# An antibody Fv against an ASCH domain protein

The target was an ASCH domain-containing protein from Pseudomonadota. Its site consisted mostly of loops, with small contributions from a helix and a strand.

Target sequence: MPLKVIQFWSYSTGDNTLLERVLAGKKRAIVSRLHSQRPGTIDPRHFSVGEEAMVQDAQQRLRGRIRVTDIYQAAFAAIPEKLWQAEGCCDAEHLQAVMRHGWPDELLDEDYVFLAMHFELVEVISD

Starting Fv: VH: DVKLVESGGGLVKPGGSLKLSCAASGFTISSYHMSWVRQTPEKRLEWVAIIQKSDGRTYYSDSVKGRFTISRDNAKNTLYLQMSSLKSEDTAMYYCTRFGDLSDPGRALDYWGQGTSVTVSS VL: DIQMTQSPASLSASVGETVTITCRASGNIDNGLAWYQQKQGKSPQLLVYNANNLADGVPSRFSGSGSGTQYSLKINSLQPEDFGSYYCQHTVGARQTFGGGTKLEIK

Computed backbone of the complex, before any changes:
């Protein structure tokens, strides 16, 4: 069975900034909305801990392989240290600001719950 | 019992201003997302503005952004909509609404006021 | 943005009949859909939330169903008090998107 393929979204068209942070080991988690999944977004509910996946850039080229290490629901008001560290943020408030920027239409408050998926980089694929 | 009572509607000329009020009882207004929804003469429902629970962040539909301001007074348990630069397209019945709790009943507007009518006409 | 397409725009039916109103979303809304009833001269009132949960006090002849992008409101054995307008709604964060409405009239 072929591995699942993940494309990391950028808020700019054709921008591989998030992918490059994954390949550099600087981004080791994602956050995802609990509901209203859209095509091309990562849905942690479709993965299992220990599962491997291929990582694709904005030009649909395979660039690496990751292994999922943790999947859980988290609260916006109580972001775990491991999560904002894995996102490369300096604290929980920094990740909150990143989430507000990425989800400008979400009502992010004390009761907001989202999905987190941690992963580790297994392989970087050279040209 | 949860109750929402709007007031302040009326007839106003284009370019004018009007402030709507919504008196809430039976719950603490700052503990819920609160919104204004309007119903046009054609009976379409349109979102106007939201004020987020707790920290009070505000959100506006594109059609009113820059012209309308949603606010609340927690001591008076009252929601407001300050409308400025009114246009004929703003003619509608304006409803004060409350979002349900995310756990119960989810993402719905669980209480609506009776509405206050705004007519913008030369 | 998610757009909601509600059909039919109007419907004539007799007391005792069963009717179905549909709402289609332009993308997957994961059951984040509500139905409202508006009787003539009154404000809208919540009927169904999260696609298939009846609000308090709503008769069991109403039911909501659907998943993904396709949702329906079914009214079994219509009663005289059921005539009026019906609206579906999806909320994505701050943005509230309403269907165009269905006017249900007595035949």
């Amino acid at each position: 069975m072929p591995l699942k393929v993940i494309q990391f979204w950028s808020y700019s068209t054709g921008d591989n900034t998030l992918l490059e942070r994954v390949l550099a080991g600087k981004k080791r988690a994602i956050v995802s909305r609990l509901h209203s999944q859209r095509p091309g977004t990562i849905d942690p509910r479709h993965f299992s801990v220990g599962e491997e996946a291929m990582v694709q850039d904005a030009q649909q080229r395979l660039r690496g392989r990751i292994r999922v290490t943790d999947i859980y629901q988290a609260a916006f008001a109580a972001i775990p240290e491991k999560l904002w560290q894995a996102e490369g943020c300096c604290d929980a408030e920094h990740l909150q600001a990143v989430m507000r920027h990425g989800w400008p239409d979400e009502l992010l408050d004390e009761d907001y719950v989202f999905l987190a998926m941690h992963f580790e980089l297994v392989e970087v694929i050279s040209d | 019992d949860v109750k929402l009572v709007e007031s302040g509607g009326g007839l106003v000329k284009p370019g004018g201003s009007l402030k709507l009020s919504c008196a809430a009882s039976g719950f603490t207004i700052s503990s819920y997302h609160m919104s204004w929804v309007r119903q046009t003469p054609e009976k379409r429902l349109e979102w106007v503005a939201i004020i987020q629970k707790s920290d009070g962040r505000t959100y506006y539909s594109d059609s009113v952004k820059g012209r309308f301001t949603i606010s609340r007074d927690n001591a008076k348990n009252t929601l407001y909509l300050q409308m400025s630069s009114l246009k004929s397209e703003d003619t509608a019945m304006y409803y004060c609404t409350r979002f349900g709790d995310l756990s119960d009943p989810g993402r719905a507007l669980d209480y609506w006021g009776q509405g206050t009518s705004v007519t913008v006409s030369s | 943005d998610i757009q909601m397409t509600q059909s039919p725009a109007s419907l004539s039916a007799s007391v005792g009949e069963t009717v179905t109103i549909t709402c289609r979303a332009s993308g997957n809304i994961d059951n984040g859909l509500a139905w409202y009833q508006q009787k003539q001269g009154k404000s809208p009132q919540l009927l169904v939330y999260n696609a298939n949960n009846l609000a308090d006090g709503v008769p069991s002849r109403f039911s909501g169903s659907g998943s993904g992008t396709q949702y329906s409101l079914k009214i079994n054995s219509l009663q005289p008090e059921d005539f009026g307008s019906y609206y579906c709604q999806h909320t994505v964060g701050a943005r509230q998107t309403f269907g165009g409405g269905t006017k249900l009239e007595i035949k």

Numbering is sequential along each chain and follows no antibody scheme. Binder residues are marked VH or VL, and unmarked residues belong to the target. Every structure and outcome here is a computer prediction of binding, and none was measured.

One side of the site was an acidic stretch from Pro104 to Tyr112, with Leu107 at its middle and the helical Arg100 nearby. The other held Arg33, His35, Arg38 and Arg45. VH mainly faced the acidic stretch, while VL reached both sides. Each trial was built on, and compared with, the best design so far, called the baseline.

## Leu107 and the flanks of the site

Trial 1, VH His33Tyr + VL Ala94Tyr, underperformed the baseline in silico. VH His33, in CDR-H1, had lain against Leu107 and Asp109 and hydrogen-bonded to the latter. VL Ala94, in CDR-L3, had touched Leu107 and made a main-chain hydrogen bond with Asp105. The variant could not be placed reliably on the target. Tyrosines at both positions may have crowded Leu107, though either change alone could have been responsible.

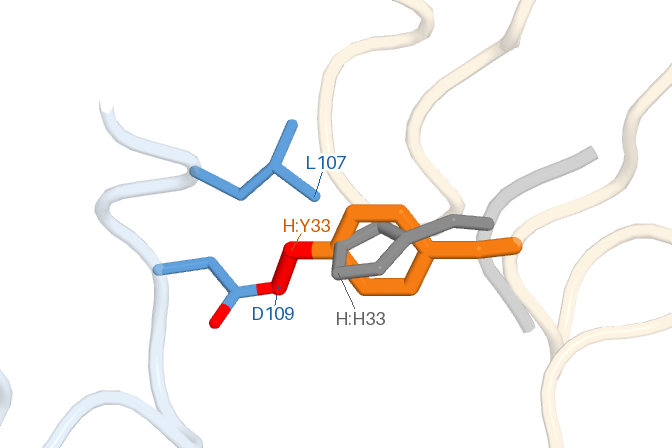
VH His33Tyr is shown with target Leu107 and Asp109, with the old side chain gray, the new one orange and target residues blue. Here and below, any dashes link polar atoms that lie close in one sampled model; the text follows the consensus of the predictions, so the two can differ.

Trial 2 made VH Arg57Lys + VL Ile29Met, and it underperformed in silico. VH Arg57, in CDR-H2, had rested against Arg100 despite their shared charge, and VL Ile29, in CDR-L1, had only grazed Ser36. No dependable binding geometry emerged. Guanidinium groups can stack on one another, whereas lysine keeps the charge without the flat face, which is one possible explanation.

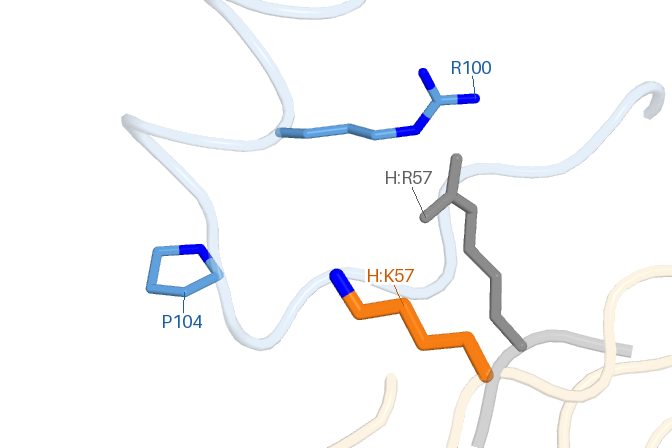
VH Arg57Lys is shown near target Arg100 and Pro104.

With VL Asp30Gly + VL Arg95Phe, trial 3 underperformed in silico. VL Asp30, in CDR-L1, had contacted His35 and formed a salt bridge with Arg45, while VL Arg95, in CDR-L3, had brushed Asp105. The new contacts could not be read because the docking was uncertain. Each change removed a charge complementary to its neighbour on the target, which plausibly cost the design.

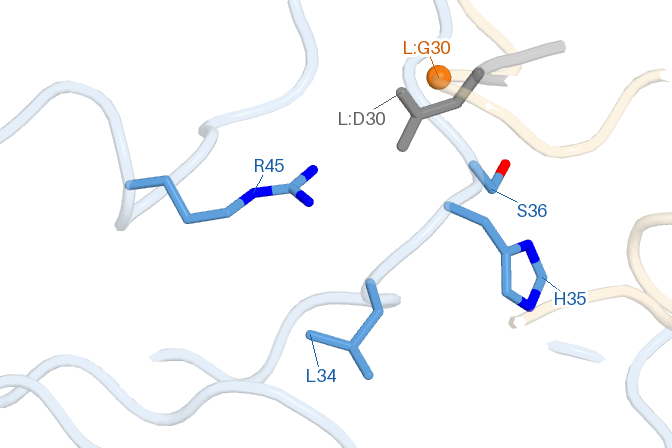
VL Asp30Gly is shown with target Leu34, His35, Ser36 and Arg45.

Trial 4 introduced VH Asp55Trp + VH Arg57Glu and underperformed the baseline in silico. Both CDR-H2 positions had faced Arg100, VH Asp55 only marginally. A glutamate might have been expected to turn repulsion into a salt bridge, but no trustworthy complex resulted. The bulky tryptophan could have masked a benefit, or the arginine's packing may have mattered more than its charge.

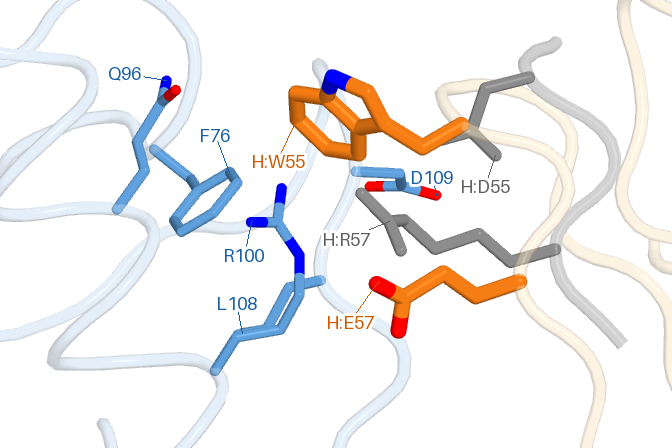
VH Asp55Trp + VH Arg57Glu is shown with target Phe76, Gln96, Arg100, Leu108 and Asp109.

In trial 5, VH Arg57Leu + VL Asp30Leu underperformed in silico. Leucines replaced the residue lying against Arg100 and the one paired with Arg45, and the Fv's position became uncertain. Leucine can form neither a salt bridge nor a guanidinium stack, so it probably suited these charged flanks poorly.

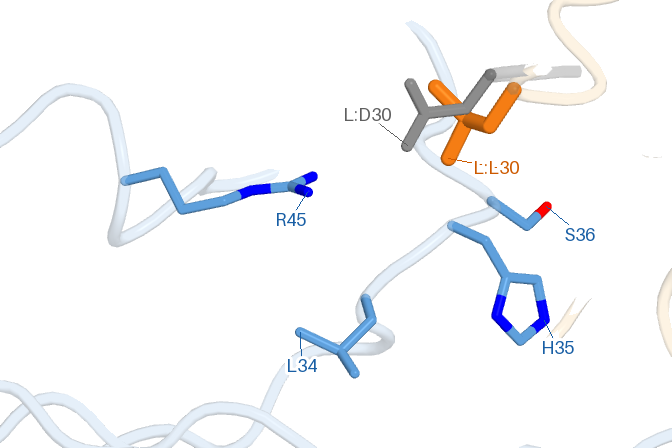
VL Asp30Leu is shown with target Leu34, His35, Ser36 and Arg45.

## Along the acidic stretch

Trial 6 combined VH Lys53His + VL Gly93Glu, which underperformed in silico. VH Lys53, in CDR-H2, had formed salt bridges with Asp109 and Asp111. VL Gly93, in CDR-L3, had lightly touched Asp105, Glu106 and Leu107. The variant had no well-defined orientation. Histidine is mostly neutral and glutamate is negative, so both changes likely worsened the charge match with this acidic surface.

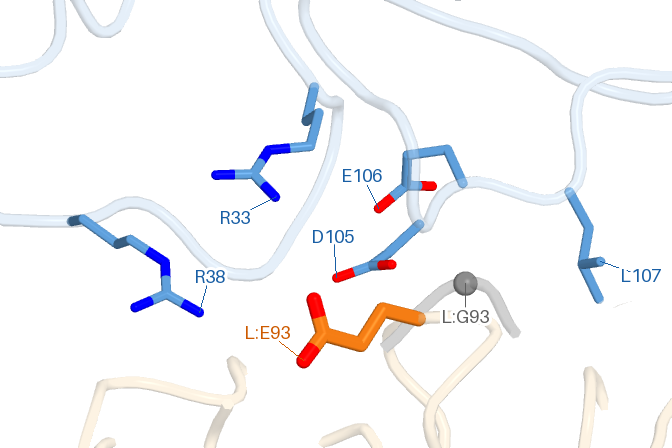
VL Gly93Glu is shown with target Arg33, Arg38, Asp105, Glu106 and Leu107, with the variant overlaid on the earlier design's pose.

Trial 7, VL Gly32Gln + VL Gly93Asn, outperformed the baseline in silico. VL Gly32, in CDR-L1, had made no consistent contact, and the glutamine just reached His35. VL Asn93 settled against Asp105 and Glu106, where a neutral amide could add contact without the repulsion expected of glutamate. Elsewhere, VH Ile50 came against Leu107, while VH Lys53 and VH Leu102 lost their packing on Asp111. The credit could not be divided between the changes, and both entered the baseline.

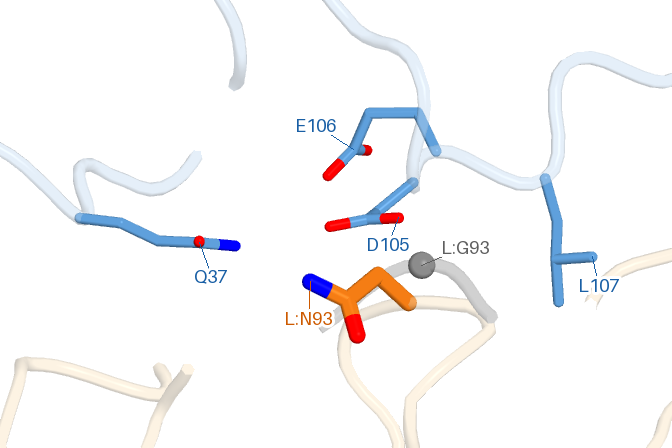
VL Gly93Asn is shown with target Gln37, Asp105, Glu106 and Leu107.

Trial 8 paired VH Tyr59Thr + VL Asp30Leu and underperformed in silico. VH Tyr59, in CDR-H2, had covered Leu107 and hydrogen-bonded to the Glu106 backbone, but the shorter threonine only skimmed Pro104 and Asp105. VL Leu30 kept the His35 contact and added Leu34. The Fv shifted: VH Gln52 and VH Arg57 bonded to the Glu106 backbone, VH Lys53 traded Asp111 for Glu110, and VH Ile50 left Leu107. The new contacts apparently did not repay the lost ones.

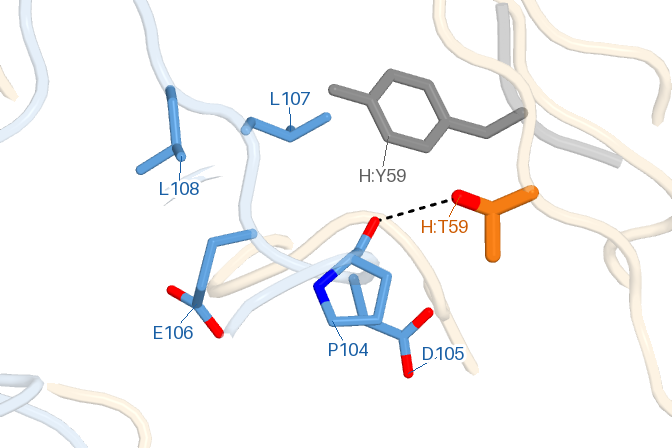
VH Tyr59Thr is shown with target Pro104, Asp105, Glu106, Leu107 and Leu108.

In trial 9, VH His33Ile + VH Ile50Tyr underperformed in silico by a wide margin. Both original residues had touched Leu107, and no credible complex remained after the changes. Isoleucine could not reproduce the histidine's hydrogen bond to Asp109, and a tyrosine in this part of CDR-H2 may have been too large. As in trial 1, the result suggested little room for added bulk around Leu107.

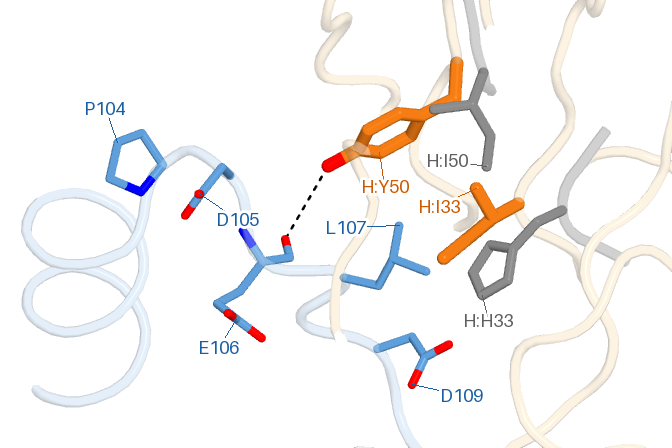
VH His33Ile + VH Ile50Tyr is shown with target Pro104, Asp105, Glu106, Leu107 and Asp109.

## The basic patch at Arg33 and Arg45

Trial 10 made VL Val92Asp + VL Asn93Gly, and the pair outperformed the baseline in silico. VL Val92, in CDR-L3, had only grazed His35, Gln37 and Glu106. The aspartate formed a salt bridge with Arg33, though it also sat near the like-charged Glu106. VL position 93 returned to glycine and its light contacts. VL Asp30 regained its Arg45 salt bridge, absent from the previous baseline, and the framework residue VL Asp1 no longer lay close to Asp105. VH Ile50 lost touch with Leu107. Better charge pairing was the likely source of the gain, and both changes were kept.

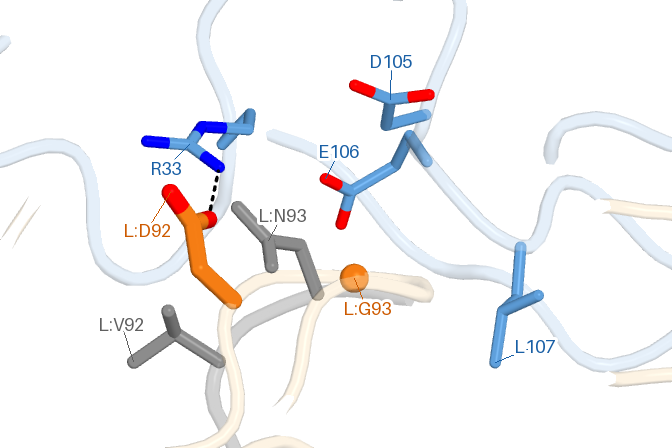
VL Val92Asp + VL Asn93Gly is shown with target Arg33, Asp105, Glu106 and Leu107, with the old binder overlaid on the new pose.

With VL Asp30Gly + VL Asp92Gly, trial 11 underperformed heavily in silico. The changes removed the salt bridges to Arg45 and Arg33, along with the packing and hydrogen bond between VL Asp30 and His35. The Fv could no longer be positioned with any certainty. This supported the idea that the carboxylates together anchored VL, without showing which mattered more.

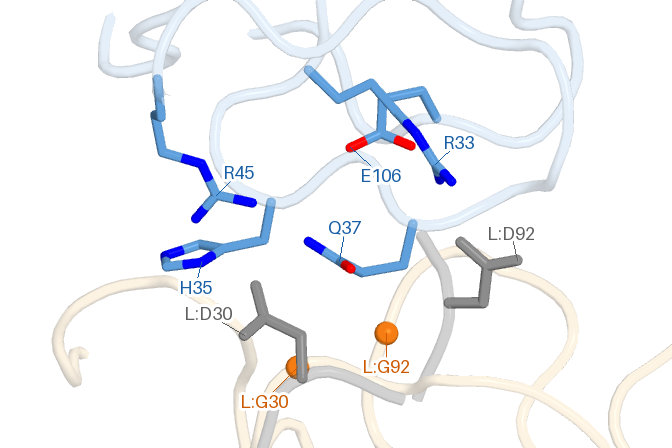
VL Asp30Gly + VL Asp92Gly is shown with target Arg33, His35, Gln37, Arg45 and Glu106, with the variant overlaid on the earlier design's pose.

## The VH loops around Glu106 and Leu107

Trial 12, VH Arg57Ser + VH Tyr59Phe, underperformed in silico. Serine removed the like-charge pairing with Arg100 but made no lasting contact of its own. Phenylalanine still covered Leu107, yet lost the tyrosine's Asp105 contact and, lacking a hydroxyl, its hydrogen bond to the Glu106 backbone. Either loss could have accounted for the result.

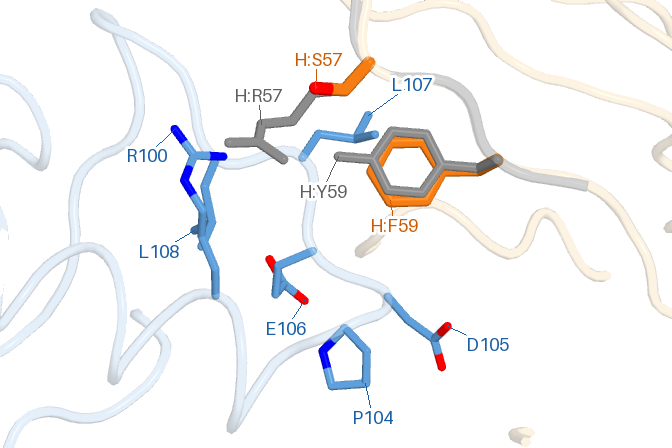
VH Arg57Ser + VH Tyr59Phe is shown with target Arg100, Pro104, Asp105, Glu106, Leu107 and Leu108.

Trial 13 introduced VH Tyr59Pro + VL Asn28Arg and greatly underperformed the baseline in silico. In CDR-L1, VL Arg28 merely brushed Gln37, as the asparagine had. The proline gave up Leu107 and the Glu106 hydrogen bond, keeping only faint contact with Pro104 and Asp105. CDR-H2 contacts rearranged much as in trial 8: VH Gln52 left Asp109 for the Glu106 backbone, and VH Lys53 switched from Asp111 to Glu110. VH Ser54 also lost its Glu110 hydrogen bond, while VH Asp55 met Arg100. The recurrence suggested that the aromatic ring held this loop in register.

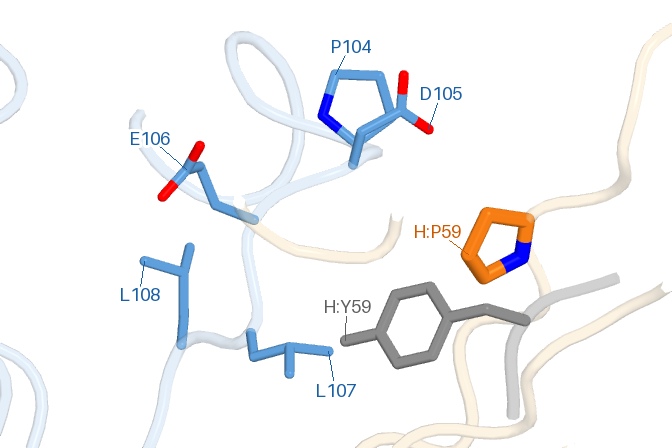
VH Tyr59Pro is shown with target Pro104, Asp105, Glu106, Leu107 and Leu108.

In trial 14, VH Phe99Leu + VL Ile29Ala outperformed the baseline in silico. Neither original residue had made a persistent target contact. VL Ala29 made none either, and VH Leu99, in CDR-H3, only just reached Leu107. However, VH Arg107 now lay against target Leu107 and hydrogen-bonded to its backbone, while VL Arg95 lost its packing on Asp105. The smaller side chains may have let the loops settle closer, an indirect effect that could not be assigned to either. Both changes were carried forward.

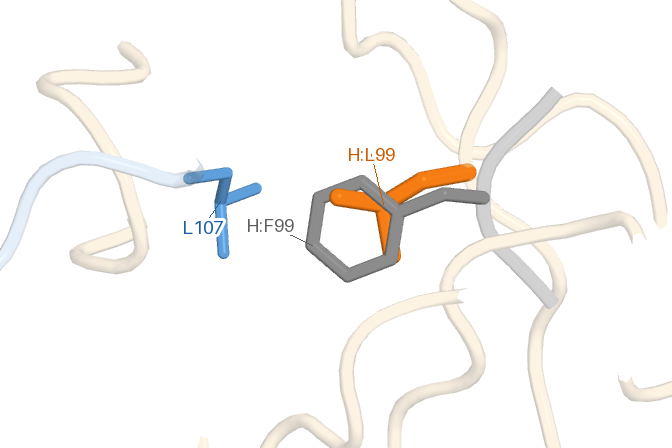
VH Phe99Leu is shown beside target Leu107.

## The complex as a whole

The design from trial 14 was the best overall and far outperformed the starting Fv in silico, although its predicted interface was only moderately certain. It carried VH Phe99Leu + VL Ile29Ala + VL Gly32Gln + VL Val92Asp.

Final Fv: VH: DVKLVESGGGLVKPGGSLKLSCAASGFTISSYHMSWVRQTPEKRLEWVAIIQKSDGRTYYSDSVKGRFTISRDNAKNTLYLQMSSLKSEDTAMYYCTRLGDLSDPGRALDYWGQGTSVTVSS VL: DIQMTQSPASLSASVGETVTITCRASGNADNQLAWYQQKQGKSPQLLVYNANNLADGVPSRFSGSGSGTQYSLKINSLQPEDFGSYYCQHTDGARQTFGGGTKLEIK

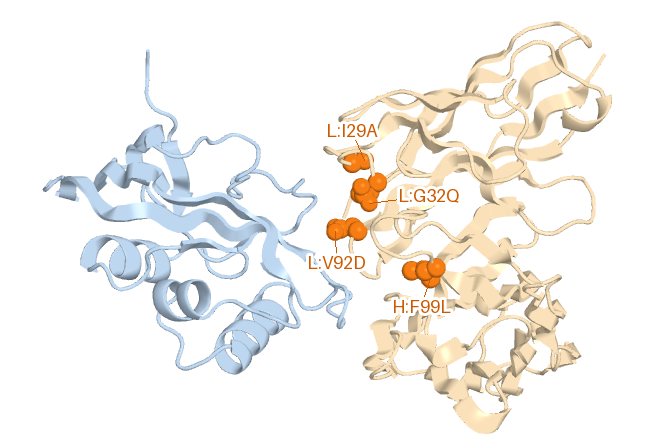
The whole final complex is shown with the target pale blue, the binder pale orange and side chains that differ from the start as orange spheres.

## What the target wants from a binder

The predictions favored a close-fitting surround for Leu107, built from VH His33, Gln52, Tyr59 and Arg107 and the small VL Ala94. Each also made a hydrogen bond, VH His33 to Asp109 and the others to the loop's backbone. Tyrosine at VH 59 offered both a ring and a hydroxyl, which none of its replacements could match.

They also favored complementary charge on each side. The acidic stretch took VH Lys53 at Asp111 and VL Arg95 at Asp105, with VH Ser54 hydrogen-bonding to Glu110. The basic patch took VL Asp30 at Arg45 and VL Asp92 at Arg33 and Arg38, with VL Gln32 hydrogen-bonding to His35. The exception was VH Arg57 against Arg100, where every variant that replaced the arginine underperformed.

The predictions argued against added bulk around Leu107, an acid at VL 93, and glycine or leucine in place of the VL aspartates. Because every trial made two changes at once, these preferences remain inferences about individual positions.